Designing a minibinder for elongation factor 1-delta

The binder covers a surface of elongation factor 1-delta from Chrysomeloidea where acidic loops and a tryptophan lie beside a patch of hydrophobic side chains. It is a 92-residue minibinder that meets this surface with its first and third helices. All structures here are computer models, and every effect on binding is predicted from them rather than measured.

Target sequence: MHEINVPAANRQILVQDDDDEDDGVDLFASDSEEETETAAKIREERLAAYAAKKSKKPALIAKSNVIFDVKPWDDETDMKAMEEHVRKIESDGLLWGAAKLVPLAYGIHKLQISCVVEDDKVSIDWLTEQLESIEDYVQSVDIAAFNKI

Starting binder sequence: GYLSEEERREEERREREKRLARKNIEKRIERFRKRVKEEIGSEEKREELYRLAEEVKNRLMYIVAVAPDKEIAEEMYKYLYLLKMKFEALNQ

This is the structural model for those sequences.
């Protein structure tokens, strides 16, 4: 079985360099061989690659997926017009997603619509109030799902 | 404290919802009455439908006044459906 020769600088860089992130064992192994510039450079290159890989991860912006259930006043409420009014609600950090009509009762459907919100920019209470403000179409709003991303 | 402020906001939201529900009940009942006038030829059947519409309106206004907010939508759907079914039965 060939163990990773990362502790001692070898002439061949293992493909596992891409897989060997966060493994500090490489740093310790170099000390026993009176390190040369080459061994120190290899260690520095691995640390730089690890740092570069971590820095390439996108900044984590706290976001949430929200699905709203939007109930109409009756079976004659124009659900296409309702969705159009809902989608006109705009705020920095709010992105509307897919919507569908879900049967409810008495021939009435609810509008189930998803969105992604940036947690520090969009208040769910505010958004619910905006939905409720569509007075000609919207009887009530419920949160069907709420998940942090 | 915060609980008093949050309770006040929630009470205001419920009061707004009730005002909107009453407004929308009246709107749907008036729309129904206009449809009855336009489509039901028998005066006797029209008067029966007008009486039922008024009874439904009063029932729904009571429900808005006393029921939890989450129950108002289902009750509106049910009673407006009752009106629709009676209208269809008499509109022969």
């Amino acid at each position: 079985m060939h163990e990773i020769n990362v502790p001692a600088a070898n002439r061949q860089i293992l493909v596992q360099d891409d897989d060997d992130e966060d493994d500090g064992v490489d740093l310790f192994a170099s000390d026993s061989e009176e390190e040369t510039e080459t061994a120190a450079k290899i260690r520095e290159e691995r640390l730089a690659a690890y740092a570069a890989k971590k820095s390439k991860k996108p900044a984590l912006i706290a976001k949430s997926n929200v699905i709203f259930d939007v109930k109409p006043w009756d079976d004659e409420t124009d659900m296409k017009a309702m969705e159009e009014h809902v989608r006109k609600i705009e705020s920095d950090g709010l992105l509307w997603g897919a919507a569908k009509l879900v049967p409810l009762a008495y021939g009435i459907h609810k509008l189930q619509i998803s969105c992604v919100v940036e947690d520090d920019k969009v208040s769910i209470d505010w958004l619910t109030e905006q939905l409720e403000s569509i007075e000609d179409y919207v009887q009530s709003v419920d949160i069907a799902a709420f998940n942090k991303i | 404290g915060y609980l008093s402020e949050e309770e006040r906001r929630e009470e205001e939201r419920r009061e707004r919802e009730k005002r909107l529900a009453r407004k929308n009940i009246e709107k749907r009942i008036e729309r129904f009455r206009k449809r009855v006038k336009e489509e039901i030829g028998s005066e006797e059947k029209r008067e029966e439908l007008y009486r039922l519409a008024e009874e439904v309106k009063n029932r729904l206004m009571y429900i808005v006044a006393v029921a939890p907010d989450k129950e108002i939508a289902e009750e509106m759907y049910k009673y407006l459906y009752l009106l629709k079914m009676k209208f269809e039965a008499l509109n022969q």

Each design is compared with its parent, the best design up to that point.

Design 1. Binder Y77, in helix 3, rests against target L104, Y106 and I108 and hydrogen bonds to the backbone of target P72. What does Y77W do?

Result: Predicted binding is about the same, and the parent stays. Tryptophan keeps these contacts and also reaches target K71. The site seems to accept either aromatic ring with a hydrogen bond donor.

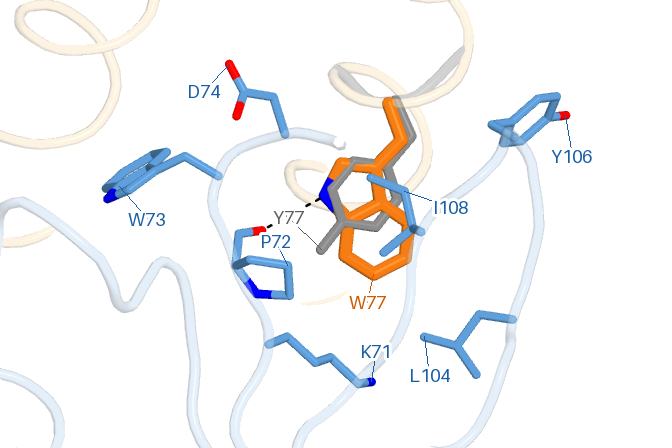
Y77W is shown near target K71, P72, L104, Y106 and I108, with the old side chain gray, the new one orange and target residues blue. These views use one predicted model apiece and draw its polar contacts as dashes; a bond that most other predictions lack is treated as absent in the text.

Design 2. Binder R28, in helix 1, lies against target W73 and D74 and forms a salt bridge with D74, while binder L80, in helix 3, only grazes those residues. How do R28H and L80I fare together?

Result: This is a far poorer predicted binder, and both substitutions are dropped. H28 hydrogen bonds to target D74 but no longer touches W73, I80 remains marginal, and binder R35 loses its salt bridge to target E76. Weaker pairing with the acidic loop may contribute, as may a β-branched isoleucine in a helix, but the effects cannot be separated.

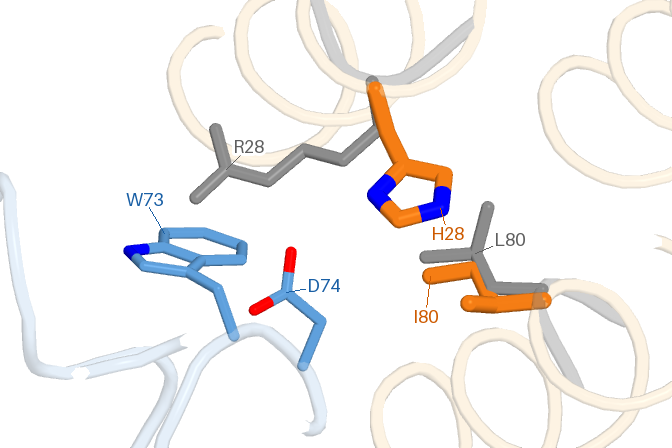
R28H and L80I are shown with target W73 and D74, the old binder laid onto the new pose.

Design 3. Binder R35, in helix 1, forms a salt bridge with target E76, and binder E74, in helix 3, brushes target Y106. What follows from R35M with E74D?

Result: The pair makes a poorer predicted binder and is not kept. The binder's new aspartate forms a salt bridge with target K71, but M35 has no lasting contact. Losing the charge opposite target E76 may outweigh the gain.

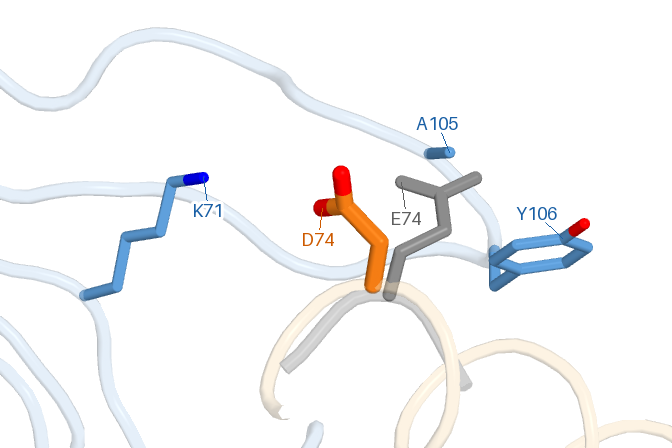
E74D is shown with target K71 and Y106.

Design 4. Binder N24, in helix 1, sits against target W73, and binder R35 pairs with target E76. What happens with N24E and R35K?

Result: The design is a far poorer predicted binder and is discarded. It cannot be placed reliably on the target, so its contacts are unknown. A glutamate might be repelled by nearby target carboxylates, and lysine has less reach than arginine, but neither explanation is isolated.

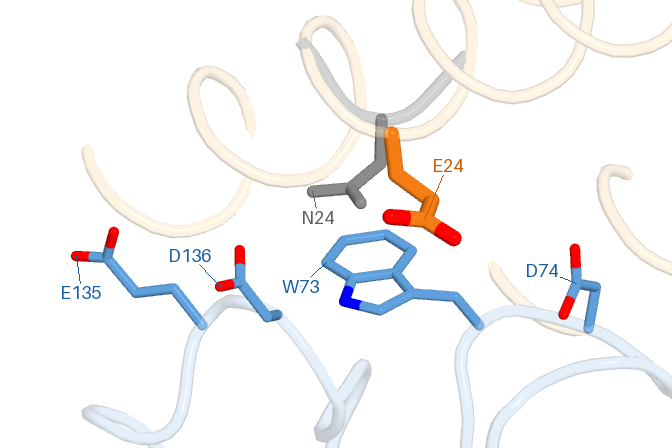
N24E is shown near target W73, D74, E135 and D136, the variant laid onto the earlier design's pose.

Design 5. R35F alone puts an aromatic ring in place of the binder arginine that pairs with target E76. How does it compare?

Result: It is a poorer predicted binder, so the parent remains. F35 finds no stable partner, and binder Y77 loses contact with target Y106. A nonpolar ring probably has little to offer a carboxylate.

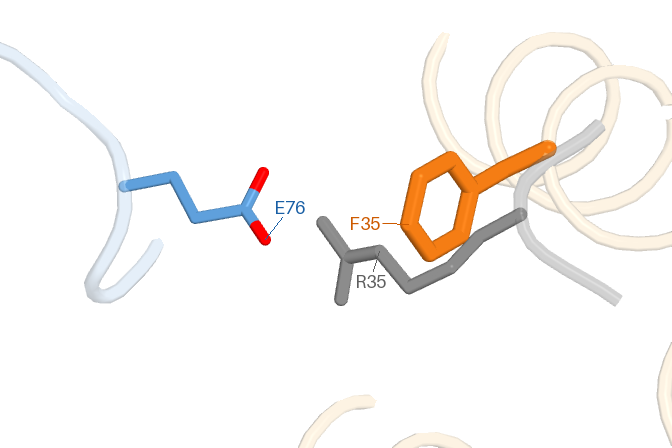
R35F is shown with target E76.

Design 6. Binder K78, in helix 3, leans on target Y106, while binder L80 is at the fringe of target W73 and D74. What is the effect of K78F plus L80F?

Result: These substitutions give a poorer predicted binder and are left behind. F78 still meets target Y106, but F80 makes no consistent contact. Binder R28 trades packing against target W73 for a hydrogen bond to its backbone, and binder R35 loses target E76. The added bulk may disturb the fit, though either substitution could be responsible.

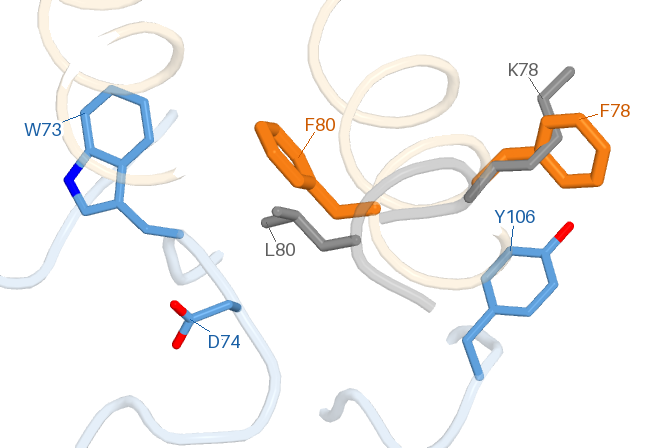
K78F and L80F are shown with target W73, D74 and Y106.

Design 7. R35D reverses the charge on the binder's salt bridge partner for target E76. What is the outcome?

Result: The reversal yields a poorer predicted binder, and R35 stays. D35 makes no lasting contact. Binder R28 picks up target E76 but leaves W73, and binder R31 loses its salt bridge to target D74. As with phenylalanine, removing the arginine seems to unsettle contacts beyond its own.

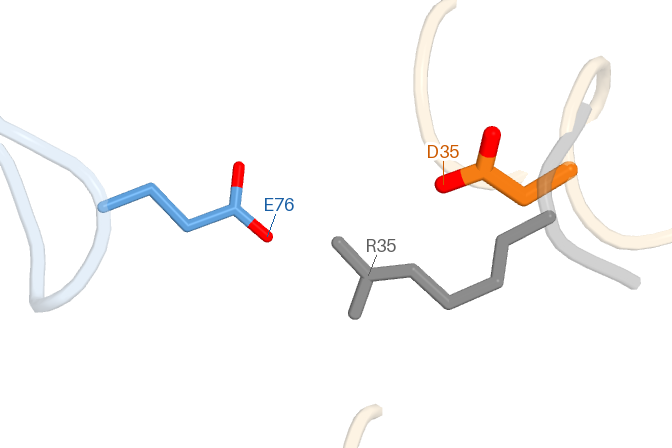
R35D is shown with target E76.

Design 8. Binder K78 lies against target Y106. What does K78E do on its own?

Result: This too is a poorer predicted binder than the parent, which stands. E78 still touches target Y106, and binder A73 swaps packing against target Q139 for a backbone hydrogen bond to it. These contacts do not explain the decline, though added negative charge may suit this acidic target badly.

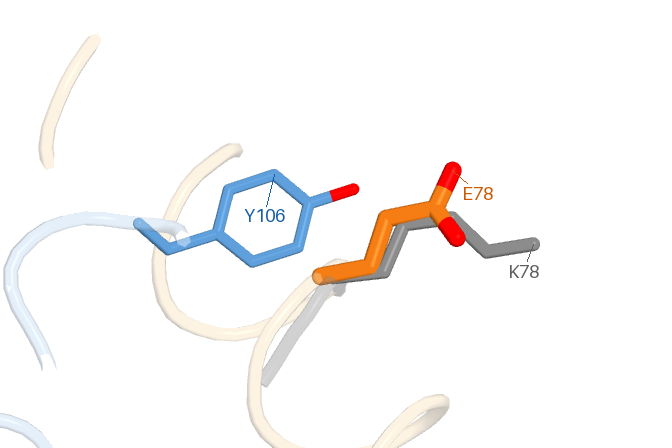
K78E is shown with target Y106.

Design 9. Binder L20, in helix 1, rests on target E135, and binder L80 skims target W73 and D74. How does L20H with L80A fare?

Result: The combination is a far poorer predicted binder and is set aside. The binder shifts, with H20 meeting target E132 and S140 and hydrogen bonding to the Q139 backbone, while A80 has no steady partner. Binder K23 gains target E135 and binder M76 gains Q139, but binder R16 loses its salt bridge to E135, and R31 loses those to D74 and E76. The leucines may help seat the helices, although their separate roles are unresolved.

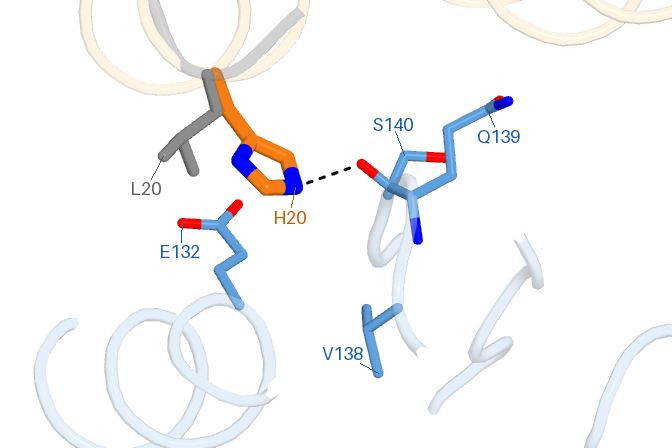
L20H is shown with target E132, Q139 and S140, the old binder laid onto the new pose.

Design 10. Binder N24 touches target W73. What comes of N24R?

Result: Arginine here makes a poorer predicted binder and is not retained. R24 keeps the contact with target W73, hydrogen bonds to the E135 backbone and forms a salt bridge with D136, while binder R28 loses W73. The contacts do not clearly account for the outcome. Crowding near the tryptophan is one possibility.

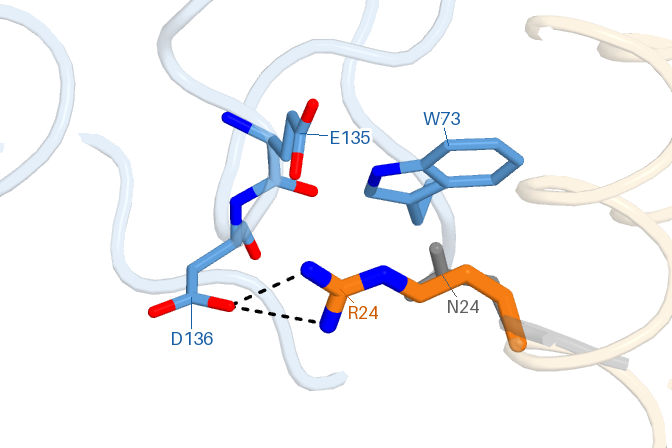
N24R is shown with target W73, E135 and D136.

Design 11. Binder E17, in helix 1, has no stable contact with the target. What does E17Y change?

Result: The design is a better predicted binder and becomes the parent. Y17 lies against target W73 and Q139 and hydrogen bonds to Q139. Binder K23 gains a salt bridge to target D136, while binder R28 leaves W73 and moves its salt bridge from D74 to D75 and E76. Tyrosine probably helps by covering nonpolar surface, supplying a hydroxyl and removing a negative charge.

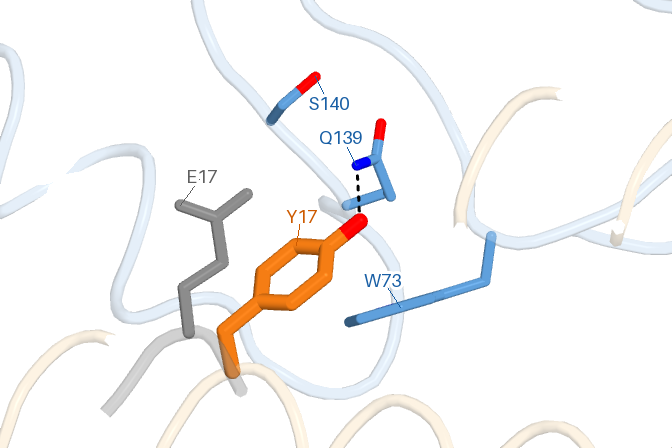
E17Y is shown with target W73, Q139 and S140.

Design 12. Binder K84, in helix 3, forms a salt bridge with target D75. How does K84H compare with the new parent?

Result: It is an equally good predicted binder, near enough, and K84 stays. H84 makes no persistent contact, which suggests that this salt bridge contributes little.

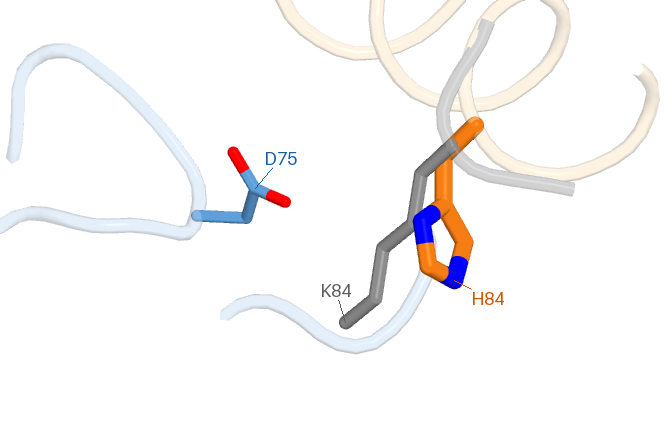
K84H is shown with target D75.

Design 13. Binder R28 now lies along target D74 and E76, with salt bridges to D75 and E76, and binder D69 only just reaches target Q139. What do R28H and D69Q do here?

Result: Together they give a better predicted binder, and both pass into the new parent. H28 hydrogen bonds to target D74 and nestles against D74 and E76. Q69 grazes target Q139 and S140, and binder A73 loses contact with Q139. Histidine may fit the loop compactly, and D69Q removes a negative charge, but neither can take sole credit. R28H also appeared in the far poorer design 2, so its companion substitution or the presence of Y17 probably matters.

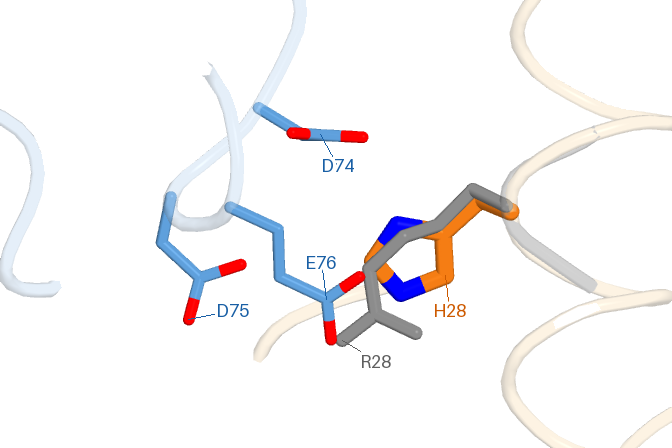
R28H is shown with target D74, D75 and E76.

Design 14. In this parent, binder E74 hydrogen bonds to target Y106, and binder Y77 still contacts target L104, Y106, I108 and the P72 backbone. What happens with E74K and Y77R?

Result: A far poorer predicted binder emerges, and neither substitution is kept. K74 has no steady contact. R77 lies on the same hydrophobic patch but hydrogen bonds to target Q139 instead of P72, and binder Y17 loses its own bond to Q139. A charged, flexible chain may replace the ring poorly, though E74K could share the cost.

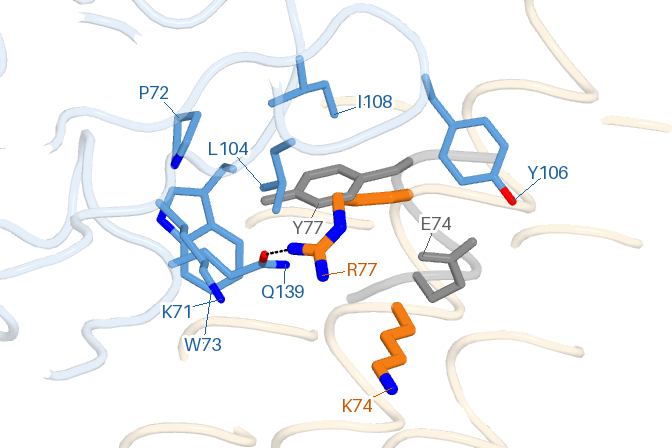
Y77R and E74K are shown with target K71, P72, L104, Y106, I108 and Q139.

Design 15. Binder K23, in helix 1, forms a salt bridge with target D136. What is the effect of K23Y?

Result: Predicted binding hardly changes, and the parent is retained. Y23 settles on no target residue, so this salt bridge also appears dispensable.

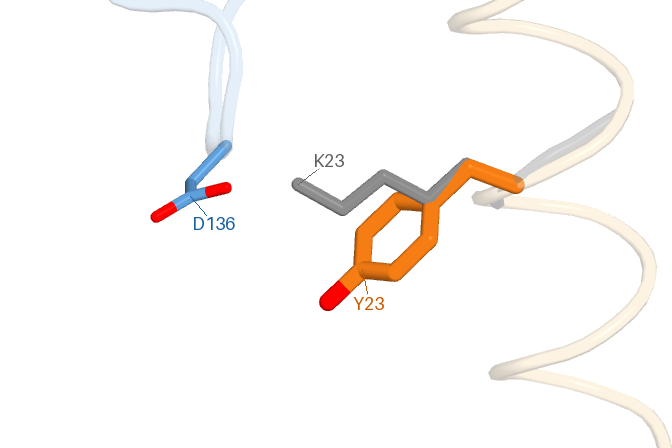
K23Y is shown with target D136.

The best design overall is design 13, which carries E17Y, R28H and D69Q and is a far better predicted binder than the start. Its interface is modelled with confidence.

Final binder sequence: GYLSEEERREEERRERYKRLARKNIEKHIERFRKRVKEEIGSEEKREELYRLAEEVKNRLMYIVAVAPQKEIAEEMYKYLYLLKMKFEALNQ

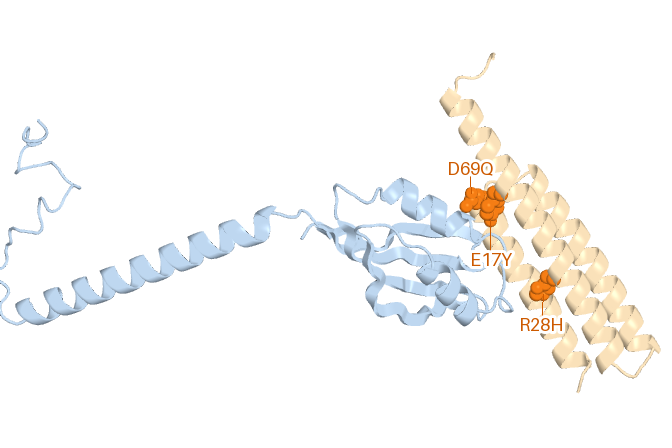
The final complex is shown with the target pale blue, the binder pale orange and the side chains that differ from the start as orange spheres.

The predictions favor a binder that surrounds target W73 with uncharged side chains, here Y17, L20, A21, N24 and M76, with the tyrosine also bonding to target Q139. At binder position 77 they favor an aromatic hydrogen bond donor, tyrosine or tryptophan, over target L104, Y106 and I108, with binder E74, K78 and Y81 also meeting Y106. Opposite target D74 and E76, the favored arrangement is arginine at binder positions 31 and 35, with histidine at 28 supported only alongside Y17 and Q69. Binder R16 pairs with target E135, while the salt bridges from binder K23 and K84 each seem optional.

The predictions argue against replacing binder R35, putting glutamate at 78 or placing a charged residue at 24. Every design that alters binder L80 is also poorer, although each carries another substitution. A new contact is no guarantee of better predicted binding, particularly when neighboring contacts are lost.